# Shaping a nanobody against a ModE family regulator

The target is a putative transcriptional regulator of the ModE family from Bacillota, possibly a single domain of that protein. Its binding site is a patch of helix with an adjoining loop, and the binder is a nanobody of 113 residues.

Target sequence: MKLESRFWIVQNGEKVFGRGPCILLKTIDRFGSLNKAAKELDMSYSKAWSIINRAERALGYSFLERETGGIDGGGSYLTVEGKAIVKAYEGFCKEAEESVEEIFKKYFKDI

Starting nanobody: DVQLQASGGGSVQAGGSLRLSCVASQNIFSTASSGWYRQVPGSQRERVALIVLSYIEYAGSVEGRFTISRDNAKNSIYLQMNNLKPEDSAVYYCRAQRGREYWGQGTQVTVSS

This is the structural model for those sequences.
Amino acid sequence: MKLESRFWIVQNGEKVFGRGPCILLKTIDRFGSLNKAAKELDMSYSKAWSIINRAERALGYSFLERETGGIDGGGSYLTVEGKAIVKAYEGFCKEAEESVEEIFKKYFKDI
Amino acid sequence: DVQLQASGGGSVQAGGSLRLSCVASQNIFSTASSGWYRQVPGSQRERVALIVLSYIEYAGSVEGRFTISRDNAKNSIYLQMNNLKPEDSAVYYCRAQRGREYWGQGTQVTVSS
């Protein structure tokens, strides 16, 4: 028997960050482009932008910086703040999953 | 409105140490993207150290010599500067961003050979 858990952050009843936004930011940084990252994740550009913008408004700093030019037009890369939220979320999830797994084993070990 | 006040600058010989402090008028550093910047006259202000959430990053030129820290109970951030070099001479500014951007007034650091 295995526990699966998910964590997301809410503000005023609205999700503002979580696994999806984290994957999106990492994908943007890998491809250098919000548009390419959106295509990779099978979502619209406007949906991807909305996800990022909501998180940026909630935290009060920008996750992306823009670079103009190039063959595919401009590029997008993570700010230091963008890298920080990804690292913080991933680190939180790792420690939280380990802790809840210990709790799960305590109550469900004999089942 | 948030006010930041930087202090702790001064003159020191190369190899010496200084500790900068930045105090905020209200609790902002717990949630803000915060850091230390420096500027030499005629140049752009450069980021020296940043702390946001649990993440800390340094400029390559100061890594291993400078340490940023945060004390949320005192509404403060600090910059411990060790093994100072003449190239570290600048006006140092603290910054906090949470929506708006807030800057301290700066504190002069002068490192003589």

Every structure and binding effect here is computed rather than measured. Residues are numbered sequentially along each chain, not by an antibody convention.

The target's helices contribute Leu59, Val80, Glu81, Ala84, Ile85, Lys87 and Ala88 to the site, and the loop adds Gly60 and Tyr61. All three of the nanobody's binding loops reach this surface. CDR1 brings Ser33, CDR2 brings Leu50, Val52, Leu53, Tyr55 and Glu57, and CDR3 brings Gly99. Each step alters the current lead, the best design so far, beginning with the starting nanobody.

## Step 1: Ser33Met, Val52Asn, Gln97Thr

Do Ser33Met, Val52Asn and Gln97Thr improve recognition of the target? No, predicted recognition worsens sharply.

In the lead, Ser33 and Val52 both rest against the target's Tyr61 and Glu81, with the serine hydrogen bonding to Glu81, while Gln97 only grazes the target's loop. The variant cannot be placed reliably. Losing the hydroxyl and making its neighbor polar could both hurt.

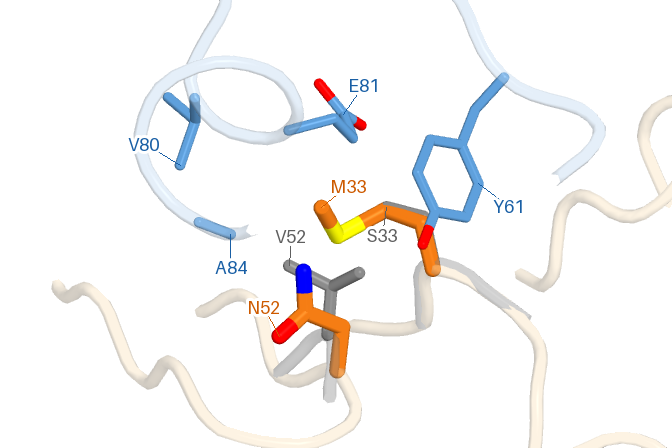
Val52Asn and Ser33Met laid onto the lead's pose near target Tyr61 and Glu81, with old side chains gray, new ones orange and target residues blue. Only one of the repeated predictions is pictured each time, with dashes for its possible hydrogen bonds; the discussion ignores those that don't recur across predictions.

## Step 2: Ser54Thr, Glu57Asp, Gln97Arg

True or false: the Ser54Thr, Glu57Asp, Gln97Arg variant would outperform the current lead? False, it is predicted to underperform.

The lead's Glu57 lies against target Val80, and its Ser54 just brushes target Ala88. The shorter aspartate may reach the valine less well, but no dependable pose emerges to show it.

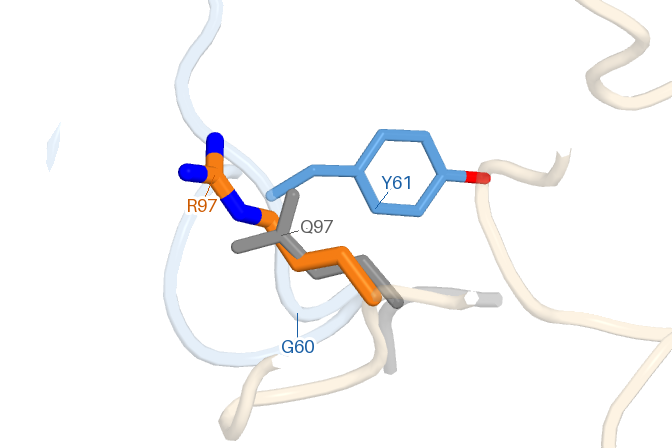
Gln97Arg beside target Gly60 and Tyr61.

## Step 3: Leu50Phe, Ser54Tyr

In the model, do Leu50Phe and Ser54Tyr tighten or loosen the complex? They loosen it.

The binder's Leu50 makes a nonpolar contact with target Val80. Both substitutions bring in rigid rings, which may crowd the interface, though the variant's position is uncertain.

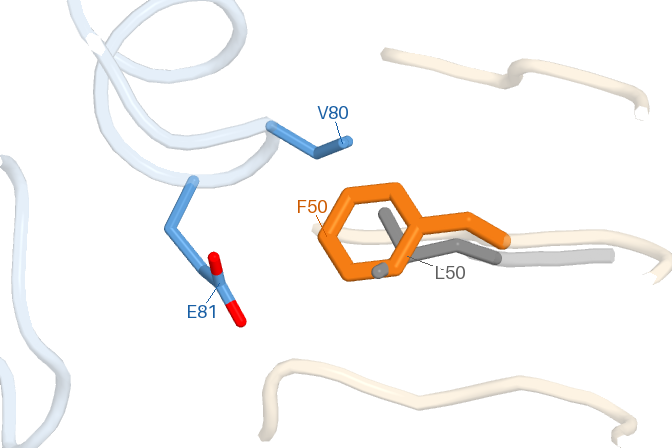
Leu50Phe near target Val80 and Glu81.

## Step 4: Leu50Phe, Arg98Ile, Gly99Leu

Is the Leu50Phe, Arg98Ile, Gly99Leu variant better, worse or the same for binding? Far worse, by prediction.

The lead's Gly99 forms a backbone-to-backbone hydrogen bond with target Gly60, while its Arg98 skims target Leu59 and Gly60. Glycine allows backbone shapes that other residues resist, so leucine may distort CDR3. With no trustworthy pose, the phenylalanine is also a suspect.

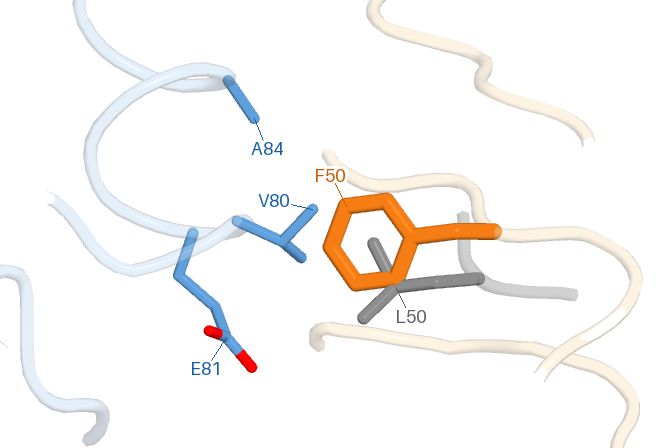
Leu50Phe with target Val80, Glu81 and Ala84.

## Step 5: Ser33Ala, Val52Ala

Do Ser33Ala and Val52Ala confer improved recognition? No, it is predicted to become much worse.

Alanine lacks the hydroxyl that bonds to target Glu81 and the branches that meet target Tyr61, Glu81 and Ala84. The model finds no convincing arrangement. Since nothing bulky is added, the likely cause is lost contact at one or both positions.

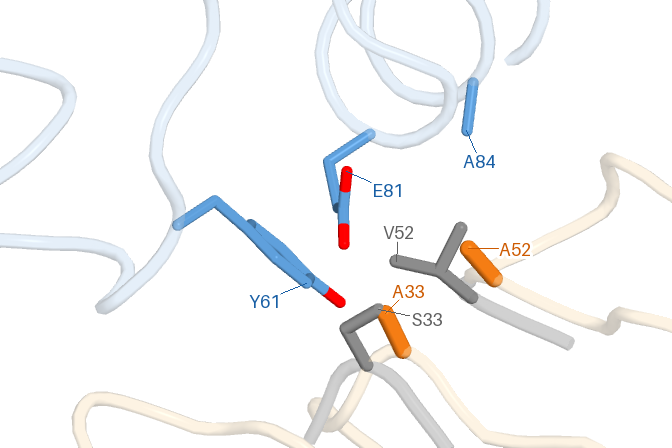
Ser33Ala and Val52Ala facing target Tyr61, Glu81 and Ala84.

## Step 6: Ser33Leu, Val52Met

True or false: Ser33Leu with Val52Met would beat the current lead? False, the two roughly tie in the prediction, and the lead stays.

The binder's Met52 keeps valine's partners, while Leu33 leaves target Tyr61 and Glu81 for Val80. Binder Thr31 and Ser54 gain backbone hydrogen bonds to target Tyr61 and Lys87, respectively, and binder Arg98 settles against that tyrosine. In exchange, the binder's Leu53, Glu57 and Gly99 lose their respective contacts with target Ile85, Val80 and Gly60. Gains apparently offset losses, so the serine's hydrogen bond is not indispensable.

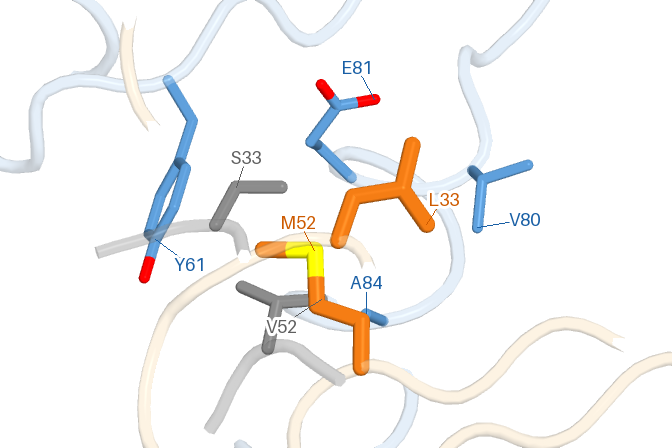
Val52Met and Ser33Leu among target Tyr61, Val80, Glu81 and Ala84.

## Step 7: Ser33Asp, Tyr55Leu, Arg98Pro

Do Ser33Asp, Tyr55Leu and Arg98Pro tighten or loosen the modelled complex? They loosen it greatly.

No reliable pose remains, but chemistry offers several possible reasons. Aspartate brings negative charge toward target Glu81, proline constrains CDR3, and leucine replaces a ring that spans target Val80, Ala84 and Lys87.

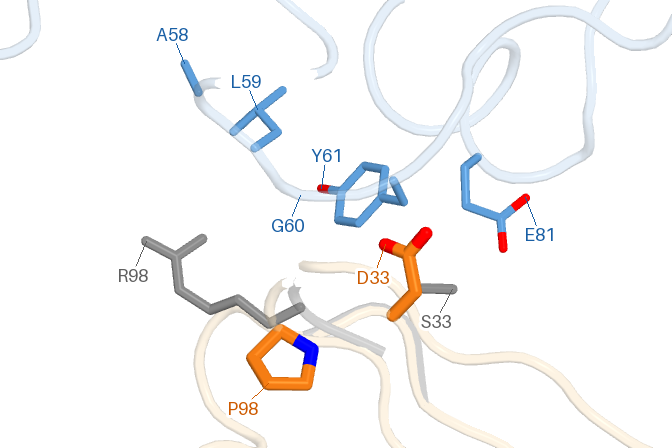
Ser33Asp and Arg98Pro laid onto the lead's pose near target Leu59, Gly60, Tyr61 and Glu81.

## Step 8: Ala32Leu, Tyr55Leu, Gly99Thr

Is binding better, worse or the same with Ala32Leu, Tyr55Leu and Gly99Thr? Much worse, the model says.

The lead's Ala32 hardly reaches target Tyr61, and the variant's contacts cannot be assigned. Replacing the glycine may disturb the backbone bond to target Gly60, although either leucine could share the blame.

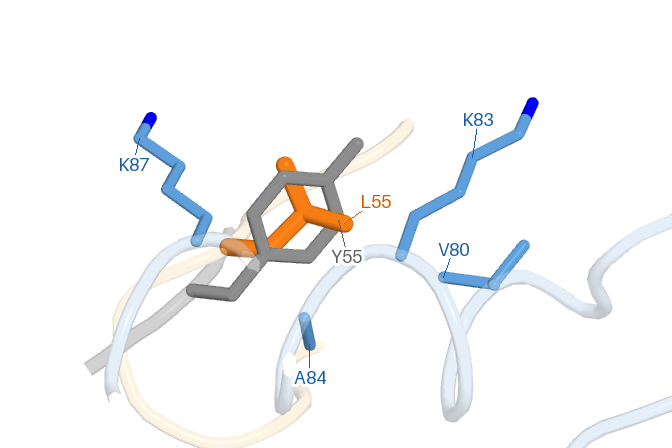
Tyr55Leu near target Val80, Ala84 and Lys87.

## Step 9: Leu53Tyr, Tyr55Ser

Do Leu53Tyr and Tyr55Ser improve recognition? No, computed recognition worsens.

The lead's Leu53 fits against target Ile85 and Ala88, a nonpolar spot that may suit leucine better than a larger, hydroxyl-tipped ring. The serine also removes a ring from the interface, and without a settled pose the effects cannot be separated.

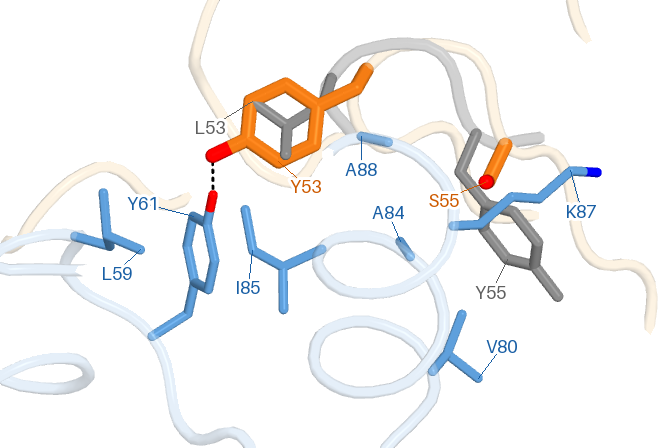
Leu53Tyr and Tyr55Ser along target Ala84, Ile85, Lys87 and Ala88.

## Step 10: Ser54Thr, Glu57Tyr

True or false: the Ser54Thr, Glu57Tyr variant would outperform the current lead? True, it is predicted to, and both substitutions carry forward.

The binder's Tyr57 meets target Val80 as glutamate did, but an aromatic face is plausibly a better partner for valine than an acidic side chain. Its Thr54 makes no lasting contact, while its Gln97 now leans on target Tyr61. Neither substitution is tested alone.

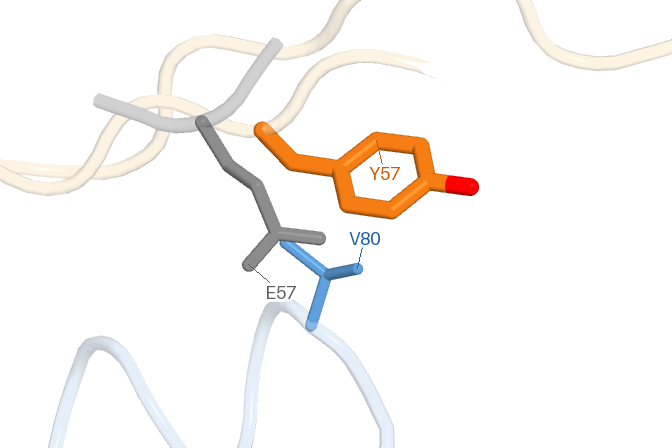
Glu57Tyr beside target Val80.

## Step 11: Tyr57Trp, Gln97Lys, Glu101Asp

In the model, do Tyr57Trp, Gln97Lys and Glu101Asp tighten or loosen the complex? They tighten it, and this variant becomes the lead.

The partners are unchanged: binder Trp57 sits on target Val80, binder Lys97 sits on target Tyr61, and binder position 101 still has no steady contact. A broader ring may cover the valine better, and lysine may complement the nearby target Glu81, but the contacts alone do not explain the gain.

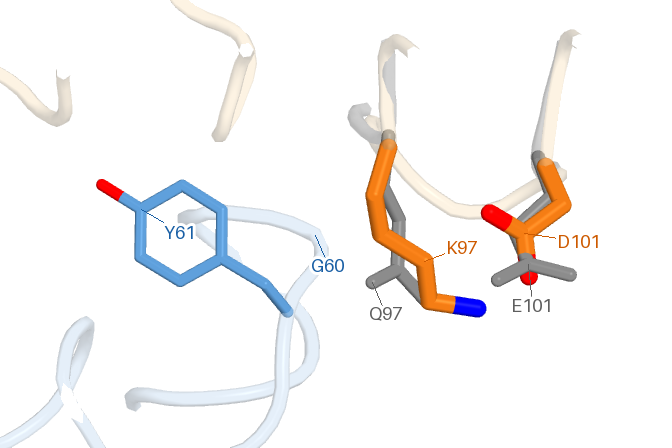
Gln97Lys and Glu101Asp with target Gly60 and Tyr61.

## Step 12: Leu50Tyr, Lys97Glu, Gly99Tyr

Is the Leu50Tyr, Lys97Glu, Gly99Tyr variant better, worse or the same? Its predicted binding is far worse.

The binder's Tyr50 largely loses leucine's contact with target Val80, and its Glu97 lies near the like-charged target Glu81. Binder Tyr99 keeps the backbone bond to target Gly60, nestles against target Leu59 and Gly60, and bonds to target Ala58's backbone. Binder Arg47 gains a salt bridge to target Glu81, and binder Arg98 a bond to target Leu59's backbone. Poorer packing and repulsion may outweigh all these additions.

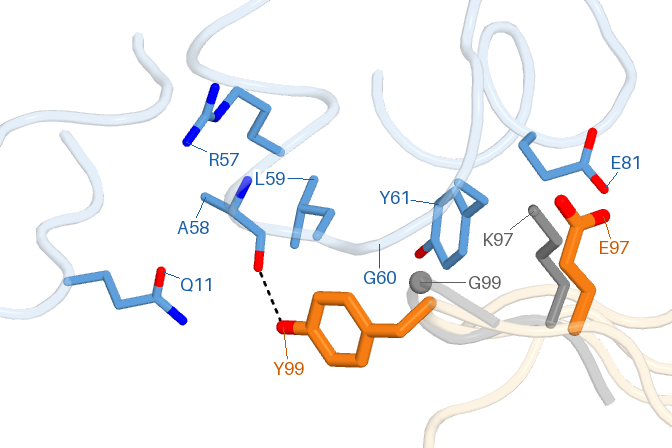
Gly99Tyr and Lys97Glu near target Ala58, Leu59, Gly60, Tyr61 and Glu81.

## Step 13: Leu53Gln, Tyr55His, Arg98His

Do Leu53Gln, Tyr55His and Arg98His confer improved recognition? No, it falls steeply in the model.

The binder's Gln53 trades packing against target Ile85 and Ala88 for a hydrogen bond to target Tyr61. Its His55 keeps target Ala84 and Lys87 but loses Val80, and its His98 bonds to target Leu59's backbone. New polar bonds seem poor compensation for uncovering nonpolar surface.

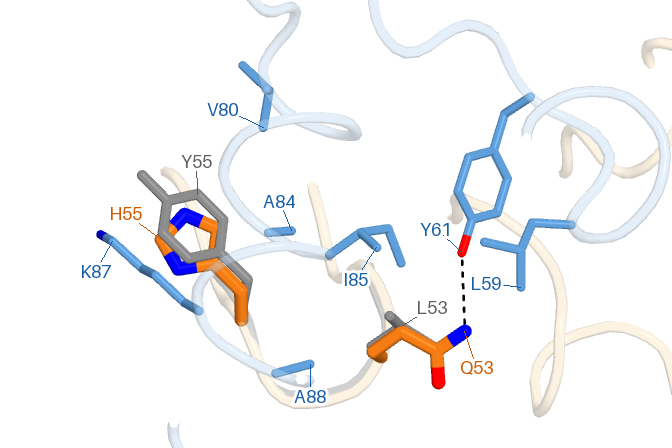
Tyr55His and Leu53Gln near target Tyr61, Val80, Ala84, Ile85 and Ala88.

## Step 14: Tyr55Ser, Ile56Thr

True or false: Tyr55Ser with Ile56Thr would outperform the current lead? True, by prediction, and both are kept.

The binder's Ser55 touches only target Ala84, giving up Val80 and Lys87, and binder position 56 has no steady contact before or after. The contacts leave this gain unexplained. Tyr55Ser also appears in the losing step 9, so its companion substitution or the surrounding sequence evidently matters.

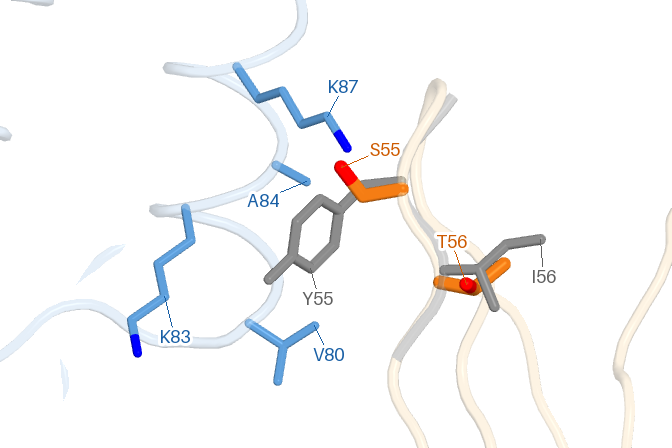
Tyr55Ser and Ile56Thr with target Val80, Ala84 and Lys87.

## Step 15: Ala32Val, Ser55Glu, Lys97Met

Do Ala32Val, Ser55Glu and Lys97Met tighten or loosen the computed complex? They loosen it severely.

In this lead, Ala32 and Lys97 only brush the target's loop, and Ser55 rests on target Ala84. The variant has no well-defined placement. A carboxylate beside that alanine, or the loss of lysine's charge, could be costly.

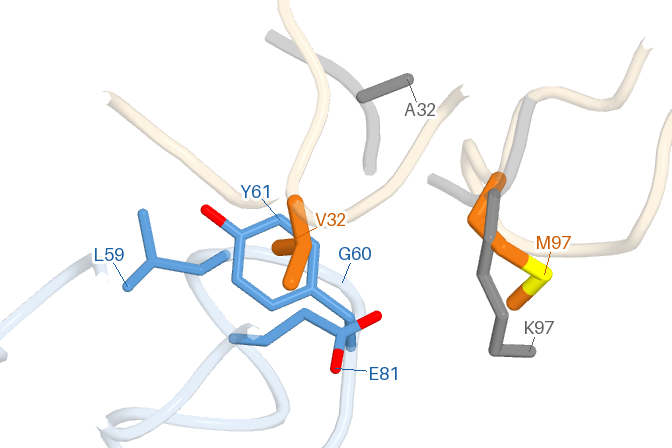
Lys97Met and Ala32Val laid onto the lead's pose near target Gly60, Tyr61 and Glu81.

## Step 16: Ser55Tyr, Trp57Glu

Is binding better, worse or the same with Ser55Tyr and Trp57Glu? It is expected to be far worse.

Both positions return to their starting residues. The binder's Tyr55 regains target Val80 and Lys87, and its Glu57 still reaches Val80. Together with steps 10 and 11, this suggests that what covers the valine matters more than simply touching it.

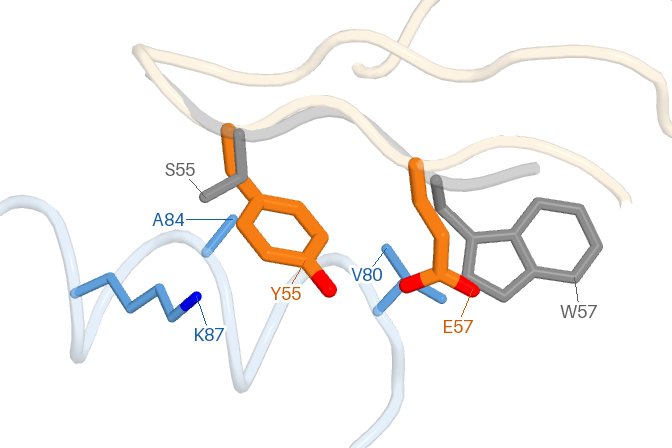
Ser55Tyr and Trp57Glu facing target Val80, Ala84 and Lys87.

## Step 17: Lys97Ile, Arg98Ser, Gly99Asp

Do Lys97Ile, Arg98Ser and Gly99Asp improve recognition? No, predicted recognition is much poorer.

CDR3 loses two positive charges that lightly touch the target, and an acid replaces the glycine bonded to target Gly60. No credible pose results. A more negative loop may be unwelcome near target Glu81, or the loop may change shape.

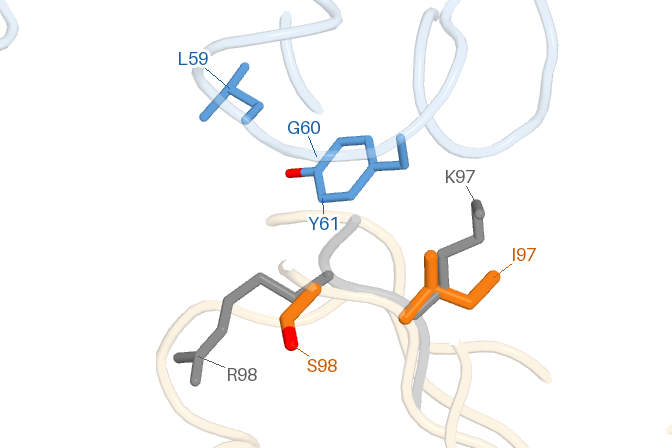
Lys97Ile and Arg98Ser laid onto the lead's pose beside target Leu59, Gly60 and Tyr61.

## Step 18: Leu50Tyr, Lys97Met

True or false: the Leu50Tyr, Lys97Met variant would beat the current lead? False, it is predicted to fall far short.

The binder's Tyr50 stays against target Val80, and its Met97 lies on target Tyr61 and Glu81, but its Ser33 loses its packing with that tyrosine. The bulkier ring may unsettle the fit, or methionine may intrude while removing a useful charge.

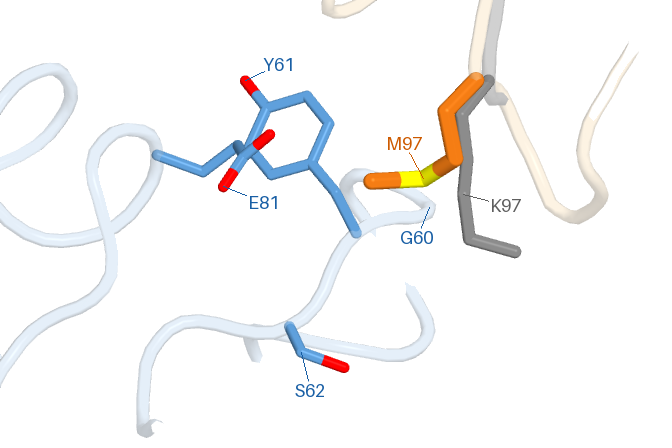
Lys97Met near target Gly60, Tyr61 and Glu81.

## What this target wants

The best design comes from step 14 and carries Ser54Thr, Tyr55Ser, Ile56Thr, Glu57Trp, Gln97Lys and Glu101Asp. It is predicted to bind far better than the start, with a confidently modelled interface.

Final nanobody: DVQLQASGGGSVQAGGSLRLSCVASQNIFSTASSGWYRQVPGSQRERVALIVLTSTWYAGSVEGRFTISRDNAKNSIYLQMNNLKPEDSAVYYCRAKRGRDYWGQGTQVTVSS

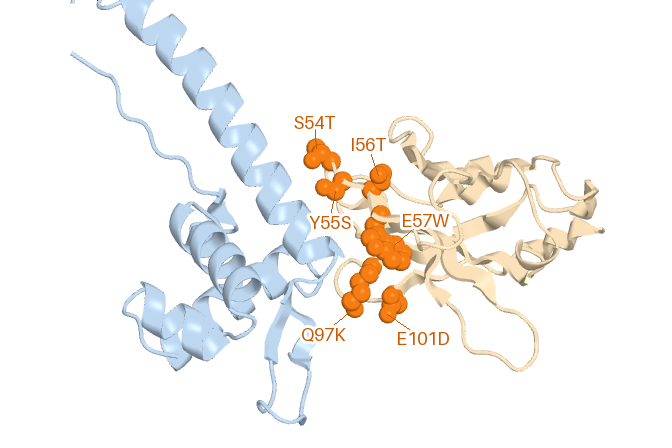
The final complex, with the target pale blue, the binder pale orange and side chains that differ from the start as orange spheres.

The predictions favor nonpolar cover for the target's helical patch: binder Leu50 and a large aromatic at position 57 on target Val80, binder Val52 on target Tyr61, Glu81 and Ala84, and binder Leu53 on target Ala84, Ile85 and Ala88. A small serine suffices at binder position 55. The favored polar links join binder Ser33 to target Glu81 and the backbone of binder Gly99 to target Gly60, although Leu33 with Met52 offers a comparable alternative in the starting nanobody. Lysine is the favored choice at binder position 97.

Because substitutions always come in groups, the warnings are inferences. The predictions disfavor variants with rings at binder position 50, polar replacements for Leu53, alanines at both 33 and 52, replacements for Arg98 or Gly99, or acidic side chains facing the target's Glu81.